One Nanobody on DNA Polymerase Subunit Beta, Edit by Edit

The target is DNA polymerase subunit beta from Verrucomicrobiota, possibly a single domain of it.

Target sequence: MLIDDRFKANAHDLCKQFGISRLYVFGSIARGEETHRSDIDFLAEFDTPSPATMPERYLGFIEEAQKRFDRPVQLMTPRMIRNPHLKRSIERDLTVIHE

Starting nanobody, numbered sequentially along the chain: QVQLQESGGGSVQAGGSLKLSCAASGRTFIIYAMGWFRQAPGQDREFVATILFQGRTYYADSVKGRFTISRDNAKNTGYLQMNSLKPEDTAVYYCAANVVDYDDDDDGYAYWGQGTQVTVSS

Modelled complex:
């Protein structure tokens, strides 16, 4: 089971580091269908987002999460999921990891 | 600002292939989504495909299995490989993109290219 206490502790540390007020997982991880090679799909609500800070925070989260969890990471934000062409199953599978 | 320039359009016989490119230039931003749309005369603009920064792809049902979207993040360039082309694929193809920032424009894609014509003859 990927989502255990250690996973959550690492996620909390990342949220503090990059200023994330709420973090969800979705996709295969949220459905319990993951393999050891499955991507981790995150949805993050960033604190005080701005054009000046978001590129570095977005990339930094991805890089550090991939290191900590040793698997590929996909990162979405609420603005990205408002795109109707991306918004298929995400809402059904959201699991809160940090808040 | 991001500026998008399409290339690779043209005329081809049914069953043929074309590869479109979309080069993004301007300020350094992270382009979280690059997409392709198309519009035939007298019709609404239609979603074709999109690819996210980390490589996840989404396709319209009408092109799934025939078109492949890809991107090169180092070059800020997206590609649309179109195989098994049909006369129904005839349209102006537009590249579209959105960036990682906190701009209030939230309609999915903030930047659009000028379009490139694709014509498929029977």
């Amino acid at each position: 089971m990927l989502i255990d206490d250690r996973f959550k502790a690492n996620a909390h540390d990342l949220c503090k580091q990059f200023g994330i007020s709420r973090l969800y997982v979705f996709g295969s991880i949220a459905r319990g269908e993951e393999t050891h090679r499955s991507d981790i799909d995150f949805l993050a609500e960033f604190d005080t987002p701005s054009p000046a800070t978001m590129p570095e925070r977005y990339l930094g989260f991805i890089e550090e999460a991939q290191k900590r969890f040793d698997r590929p990471v996909q990162l979405m934000t609420p603005r990205m999921i408002r795109n109707p062409h991306l918004k298929r199953s995400i809402e059904r599978d959201l699991t809160v990891i940090h808040e | 600002q991001v500026q998008l320039q399409e290339s690779g359009g043209g005329s081809v016989q049914a069953g043929g292939s074309l590869k479109l490119s979309c080069a993004a230039s301007g300020r350094t931003f992270i382009i979280y989504a690059m997409g392709w749309f198309r519009q035939a005369p007298g019709q609404d603009r239609e979603f074709v495909a999109t690819i996210l920064f980390q490589g996840r792809t989404y396709y319209a049902d009408s092109v799934k299995g025939r078109f492949t979207i890809s991107r090169d993040n180092a070059k800020n360039t997206g590609y649309l490989q179109m195989n098994s082309l049909k006369p129904e694929d005839t349209a102006v193809y537009y590249c579209a993109a959105n960036v990682v920032d906190y701009d209030d424009d939230d309609d999915g894609y903030a930047y659009w290219g000028q379009g490139t014509q694709v014509t498929v003859s029977s």

Every structure and every outcome described here was computed by a model; none was measured in an experiment.

1. Note on Arg56Tyr: binding was predicted to go down, and sharply. In the starting nanobody, Arg56 sat in CDR2 and formed salt bridges with the target's Asp39 and Asp41. The mutant gave no pose that could be trusted, so there were no new contacts to read. A likely reason is that tyrosine carries no positive charge to pair with those two acids. The starting design remained the running best.

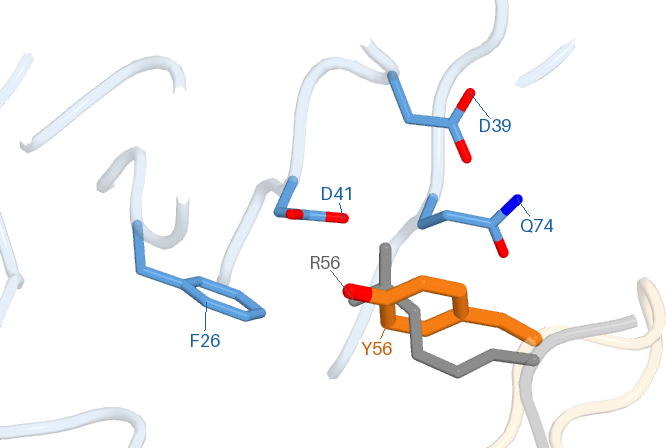
Close-up of Arg56Tyr, with the old side chain in gray, the new one in orange and target residues including Asp39 and Asp41 in blue. Here and below, any dashes link polar atoms that lie close in one sampled model; some don't hold up in repeat predictions, and the text doesn't count them.

2. Ile30Glu/Tyr32Phe/Val100Leu was likely, relative to the running best, strongly detrimental to binding the target, by the model's estimate. Before the change, the binder's Ile30 in CDR1 lay against the target's Pro55, Tyr58 and Leu59, Tyr32 touched Met80, and Val100 in CDR3 covered Met54 and Tyr58. The mutant had no reliable pose. Glutamate's charge on such a greasy patch is one plausible culprit, but the three replacements came together and can't be separated. The running best was unchanged.

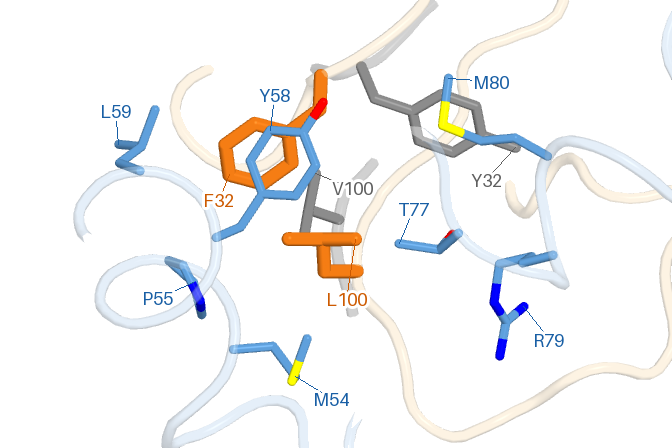
Close-up of Val100Leu and Tyr32Phe, with target residues including Met54, Tyr58 and Met80.

3. Following Leu52Ile, this binder was predicted to bind the target less tightly. Leu52, in CDR2, had rested on the target's Met76 and Leu86; Ile52 touched Gln74 instead. Tyr102 of the binder gained a backbone hydrogen bond to Arg79, while framework Phe37 lost His85. Both side chains are greasy, so the difference in shape may be what mattered. The mutant was not carried forward.

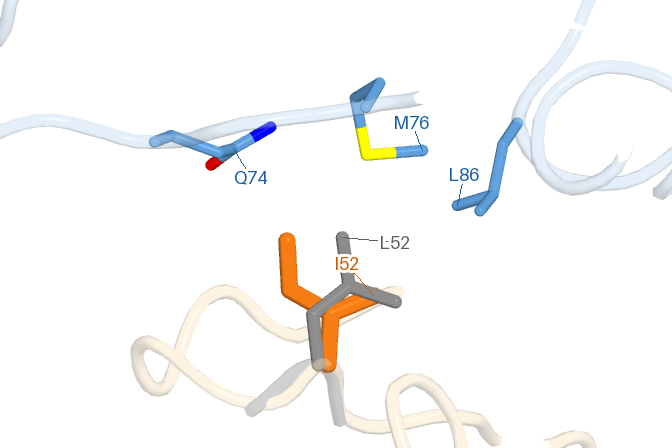
Close-up of Leu52Ile, with target residues Gln74, Met76 and Leu86.

4. Introduce Arg56Phe/Asp105Asn/Gly108Leu and what you got was, in the prediction, a steep decline in binding. Arg56 still held its salt bridges to the target's Asp39 and Asp41, while Asp105 and Gly108, both in CDR3, only grazed Arg79 and Asn83. No dependable pose came back. Losing the positive charge at 56 could account for it, as it could for Arg56Tyr, though the other two replacements may have contributed. The running best stood.

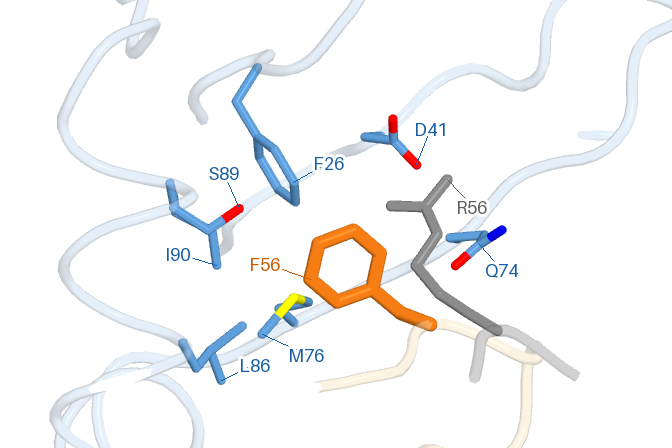
Close-up of Arg56Phe, with target residues including Asp41, Met76 and Leu86.

5. Note on Gln54Ser/Asp105Gly: binding was predicted to go down by a wide margin. The binder's Gln54, in CDR2, had packed against Ile62 and Gln74 of the target, and Asp105 was only marginally in touch with Arg79. Again the model offered no trustworthy pose. Serine is shorter than glutamine and may not have reached the same surface, but the pair was tried only together. The mutant was set aside.

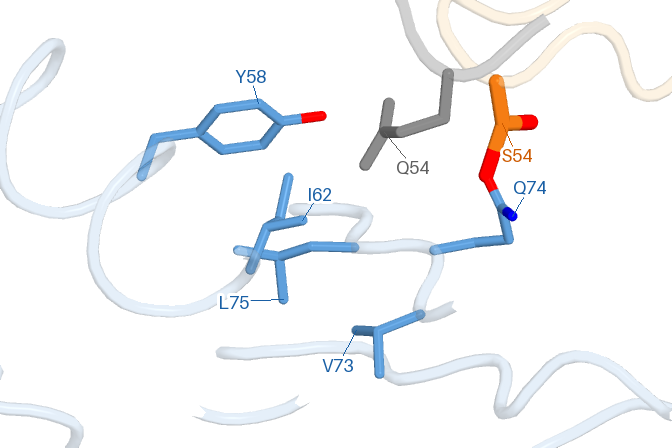
Close-up of Gln54Ser, with target residues including Ile62, Gln74 and Leu75.

6. Ala33Leu/Val100Ile/Asp101Gly was likely, relative to the running best, beneficial for binding the target, as modelled. Ala33 had no steady partner, and Leu33 only skimmed the target's Asn83. Ile100 kept Met54 and Tyr58 and added Pro55. Asp101 had packed on Pro51; Gly101 instead made a backbone-to-backbone hydrogen bond with Ser50. Elsewhere, the Gln54 side chain gained a hydrogen bond to the backbone of Leu75, and the binder's Tyr102 moved from Pro49 to Pro51 and gained a backbone hydrogen bond to Arg79. Arg56 lost Asp39. The extra bulk of isoleucine may have helped, but no single replacement can claim the gain. This mutant became the running best.

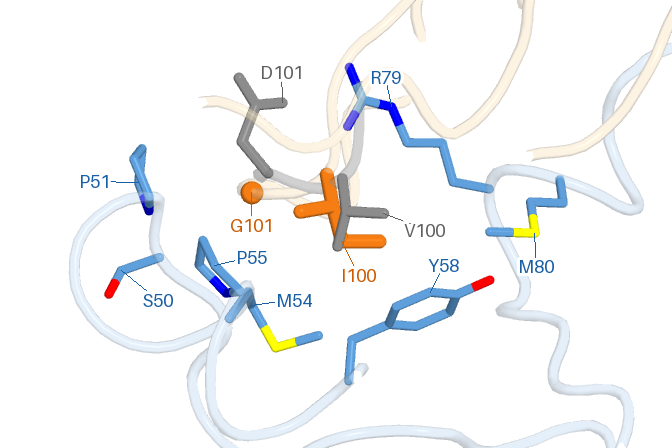
Close-up of Val100Ile and Asp101Gly, with target residues including Ser50, Pro51, Met54 and Pro55.

7. Following Asp103Trp, this binder was predicted to bind the target less tightly. Asp103, in CDR3, had packed on the target's Pro49, and its side chain had hydrogen-bonded to the backbone of Arg79. Trp103 covered more surface, touching Pro49, Met54 and Arg79, and Gln54 gained a hydrogen bond to the target's Tyr58. But the Asp103 bond was gone, and so was the one from the Tyr102 backbone to Arg79. Perhaps the added aromatic surface didn't repay the lost polar contacts. The running best held.

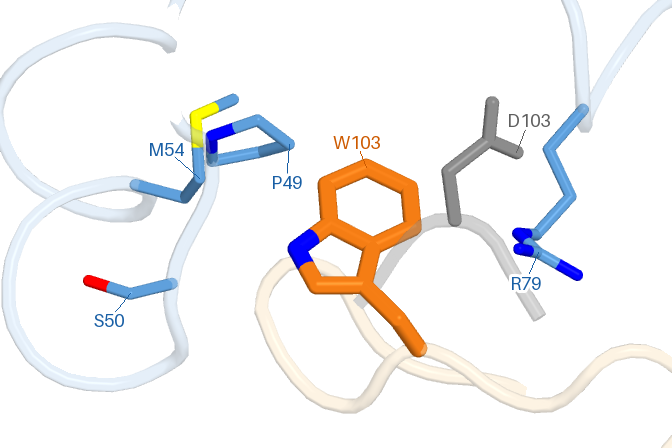
Close-up of Asp103Trp, the old binder laid onto the new pose, with target residues Pro49, Ser50, Met54 and Arg79.

8. Introduce Asn98Asp/Ile100Val/Gly101Asp and what you got was a large predicted decline in binding. In CDR3, Asn98 had hydrogen-bonded to the target's Arg79, and Asp98 turned that into a salt bridge. Val100 kept Met54 and Tyr58 but lost Pro55. Asp101 returned to Pro51, giving up the backbone bond to Ser50. Gln54 lost the Leu75 backbone, Val99 lost its backbone bond to Arg79, and Tyr102 lost Pro51. One new salt bridge apparently couldn't offset all that. The mutant was dropped.

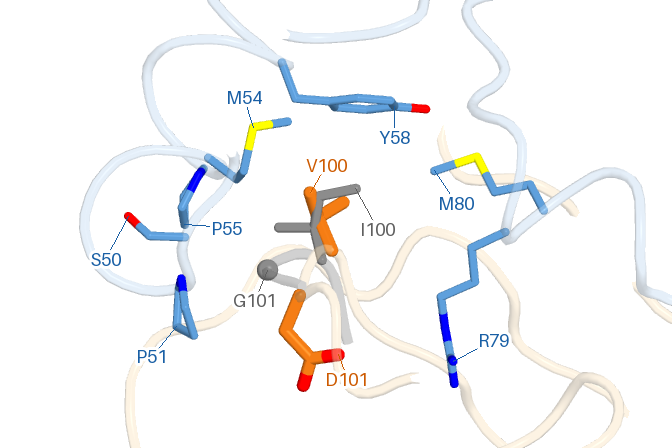
Close-up of Ile100Val and Gly101Asp, with target residues including Ser50, Pro51, Met54 and Pro55.

9. Note on Leu52Asp/Gln54Leu/Asn98Asp: binding was predicted to go down. Leu52 had packed on the target's Met76; Asp52 just brushed Leu86. Gln54 had packed on Ile62 and Gln74 and bonded to the backbones of Val73 and Leu75; Leu54 kept only a faint touch on Gln74. Asp98 gained a salt bridge to Arg79 and a hydrogen bond to Asn83. The whole pose shifted: Tyr32 and Leu33 found new partners, while Arg56 lost its salt bridge to Asp41 and Phe53 lost Leu59. Leucine can't make glutamine's side-chain hydrogen bonds, which may be part of the story. The running best stayed put.

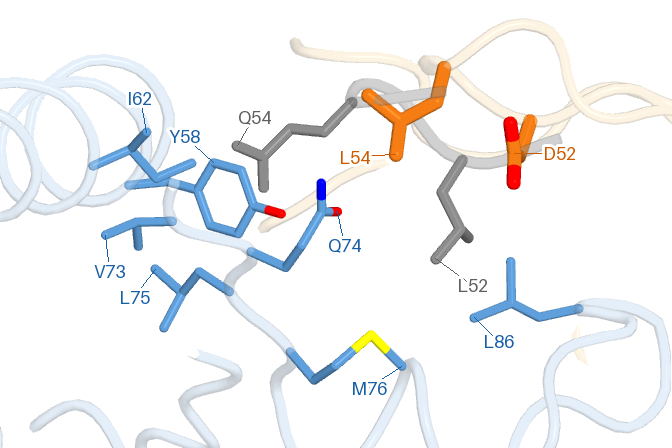
Close-up of Gln54Leu and Leu52Asp, with target residues including Ile62, Gln74, Met76 and Leu86.

10. Ile100Trp/Tyr102Phe/Gly108Pro was likely, relative to the running best, detrimental to binding the target, according to the model. Trp100 kept the target's Met54, Pro55 and Tyr58 and added Arg79. Phe102, however, only grazed Pro51, where Tyr102 had packed on Ser50 and Pro51 and made a backbone bond to Arg79. Pro108 picked up Arg82. Gln54 lost Gln74 and its bonds to the backbones of Val73 and Leu75. Tryptophan's size may have disturbed its neighbors, though the three changes can't be told apart. Nothing was carried forward.

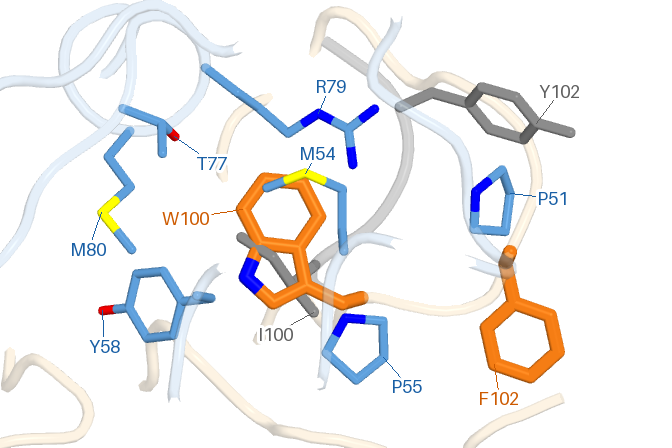
Close-up of Ile100Trp and Tyr102Phe, with target residues including Pro51, Met54, Tyr58 and Arg79.

11. Following Thr50Asp, this binder was predicted to bind the target more tightly. Thr50, in CDR2, had scarcely met the target's Leu86; Asp50 formed a salt bridge with Arg82. Leu33 now packed on Arg82 too, Leu52 reached Met80, and Gln54 hydrogen-bonded to the target's Tyr58. There were costs: Phe47 lost His85, Gln54 lost Ile62, and the binder's Tyr58 lost Leu86. The simplest inference is that a negative charge suited a spot beside an arginine. With only one replacement made, the predicted gain belongs to it, and this mutant became the running best.

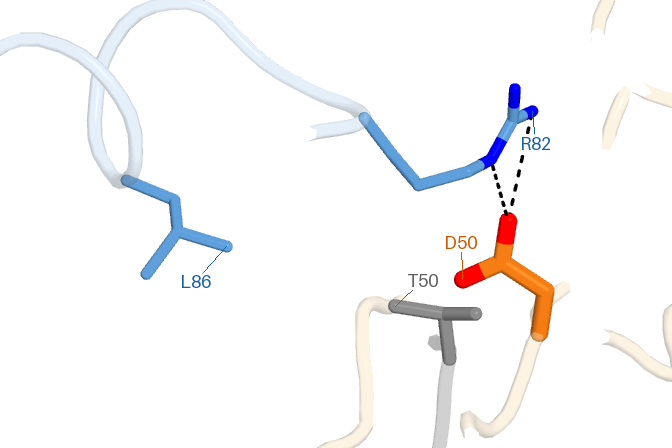
Close-up of Thr50Asp, with target residues Arg82 and Leu86.

12. Introduce Phe29Leu/Tyr32Phe and what you got was a predicted decline in binding. Both positions are in CDR1. Leu29 stayed on the target's Pro51, as Phe29 had, and Phe32 kept Met80 and added Arg79. Asn98 gained a hydrogen bond to Arg79, while Asp107 lost a backbone bond to Arg82. These contacts don't really explain the result. The running best was kept.

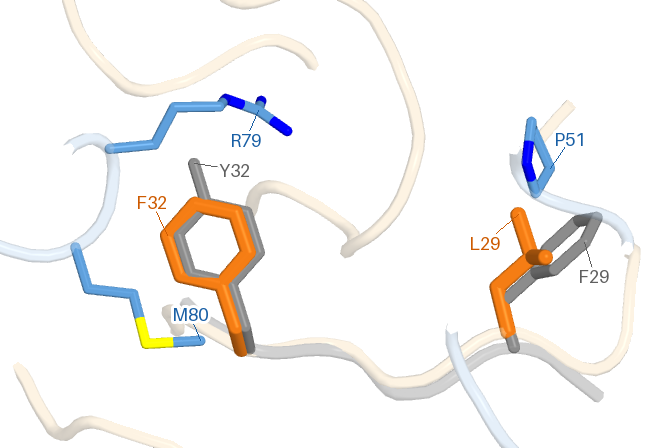
Close-up of Tyr32Phe and Phe29Leu, with target residues Pro51, Arg79 and Met80.

13. Note on Phe29Tyr/Tyr32Trp/Arg56Lys: binding was predicted to go down, and heavily. Tyr29 hardly met the target's Pro51, while Trp32 stayed on Met80. Arg56 had bridged to Asp41 and packed on Met76; Lys56 had no steady partner. The pose shifted, and Leu52 lost Met80, Gln54 lost the Leu75 backbone, and the binder's Tyr58 lost Asn83. Lysine is also positive, so charge alone may not be enough at 56, but the replacements were not separated. The mutant went no further.

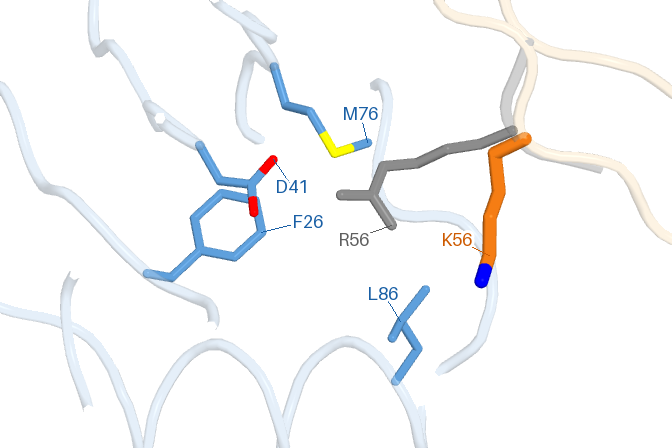
Close-up of Arg56Lys, with target residues Phe26, Asp41, Met76 and Leu86.

14. Gly101Asn was likely, relative to the running best, severely detrimental to binding the target, in the model's view. Gly101 had sat lightly among the target's Pro49, Ser50, Pro51, Met54 and Arg79. With asparagine there, no pose could be trusted. Glycine has no side chain, so the added bulk may not have fitted in this crowded spot. The running best survived.

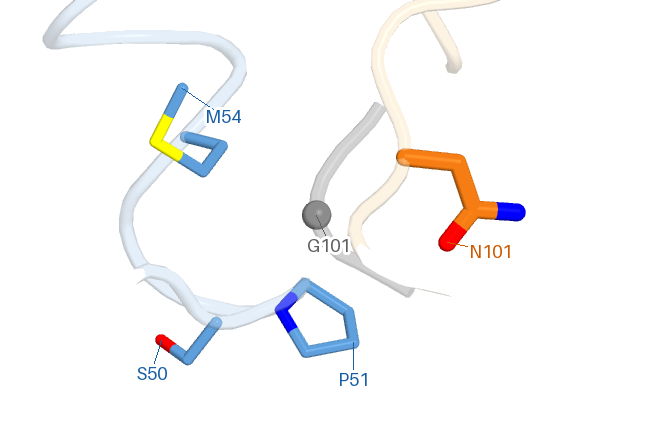
Close-up of Gly101Asn, with target residues Ser50, Pro51 and Met54.

15. Following Ile30Leu/Phe53Tyr, this binder was predicted to bind the target more tightly. Leu30 kept the target's Pro55 and Leu59 but let go of Tyr58; Tyr53, in CDR2, kept Leu59 and also let go of Tyr58. The gains lay elsewhere: Phe29 on Ala52, Gln54 on Ile62 and Val99 on Pro51. The contacts at the two edited positions don't explain the improvement, and the pair can't be split. This mutant became the running best.

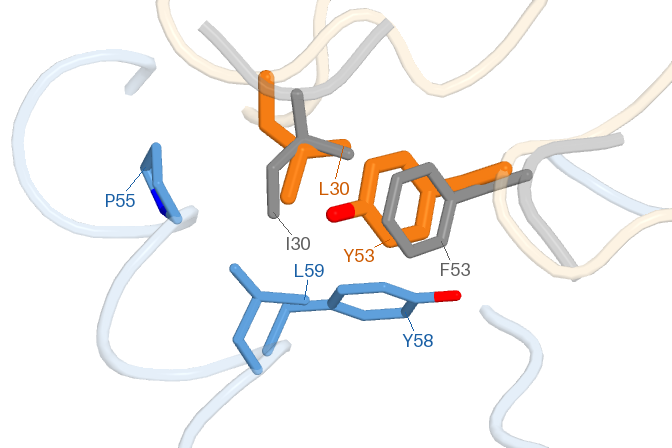
Close-up of Ile30Leu and Phe53Tyr, with target residues Pro55, Tyr58 and Leu59.

16. Introduce Asn98Asp/Ile100Val/Gly101Asp, the trio already met, into this new background and what you got was a large predicted decline in binding. Asn98 now had no steady partner, and Asp98 formed salt bridges with the target's Arg79 and Arg82. Val100 kept Met54 but lost Tyr58 and Met80, and Asp101 lost the backbone bond to Ser50. The pose shifted, and Asp50 lost its salt bridge to Arg82. Two acids near the same arginine may have competed for it. The running best stood.

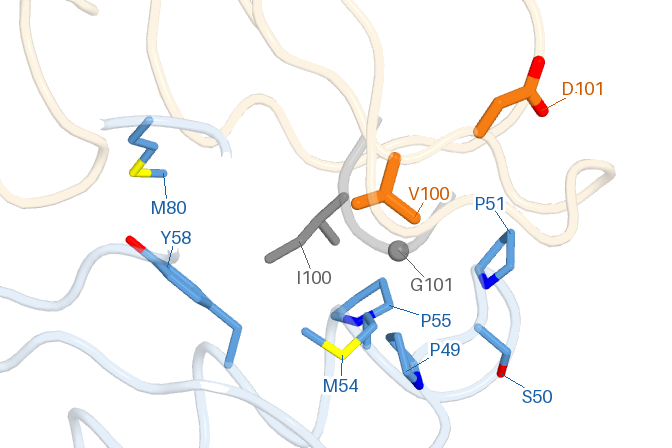
Close-up of Ile100Val and Gly101Asp, with target residues including Ser50, Met54, Tyr58 and Met80.

17. Note on Tyr58Arg: binding was predicted to go down. The binder's Tyr58, in CDR2, had packed on the target's Asn83. Arg58 packed on Asn83 and Arg82, which put two positive charges close together. Phe29 lost Pro51 and Ala52, and Leu52 lost Met76. Repulsion between like charges is the likely reason. The mutant was not adopted.

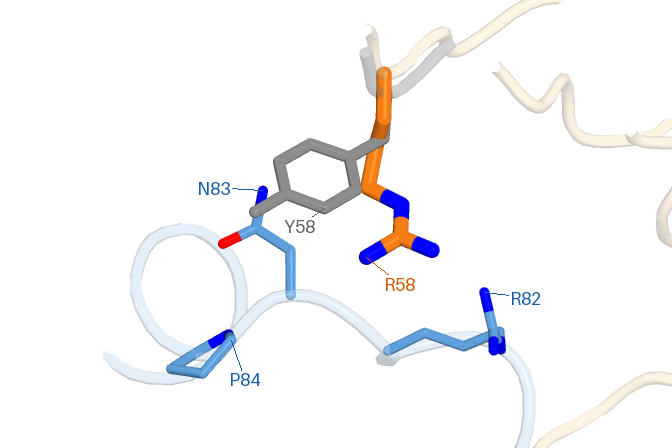
Close-up of Tyr58Arg, with target residues Arg82, Asn83 and Pro84.

The overall best was therefore the Ile30Leu/Phe53Tyr mutant, which also carried Ala33Leu, Thr50Asp, Val100Ile and Asp101Gly. It was predicted to bind far better than the starting nanobody.

Final nanobody: QVQLQESGGGSVQAGGSLKLSCAASGRTFLIYLMGWFRQAPGQDREFVADILYQGRTYYADSVKGRFTISRDNAKNTGYLQMNSLKPEDTAVYYCAANVIGYDDDDDGYAYWGQGTQVTVSS

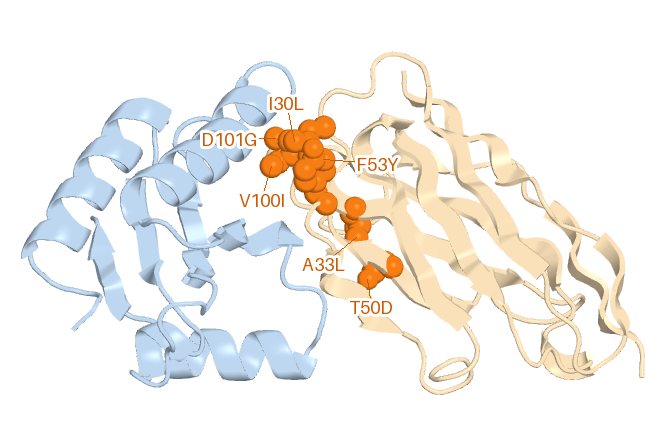
The whole final complex, target in pale blue and binder in pale orange, with the side chains that differ from the start shown as orange spheres.

So what does this target want from a binder? The predictions favor greasy side chains at 30, 52 and 100, facing the target's Pro55 and Leu59, Met76 and Met80, and Met54, Tyr58 and Met80 respectively. Shape seems to count: isoleucine at 52 lost ground on its own, while valine and tryptophan at 100 appeared only in losing combinations. They favor an acid at 50, opposite Arg82, and disfavor a positive charge at 58 near that same arginine. Asp103 is better left alone than made aromatic. Position 101 is best kept as glycine, since asparagine alone was costly and aspartate did poorly in company. Glutamine at 54 looks valuable for both packing and hydrogen bonds, though it was only ever changed alongside other residues. Arginine at 56 should stay: tyrosine alone was very costly, even though in the final model this arginine rests on Leu86 rather than bridging to an acid. Finally, an extra salt bridge is no guarantee, because aspartate at 98 gained one every time and never came with a predicted improvement.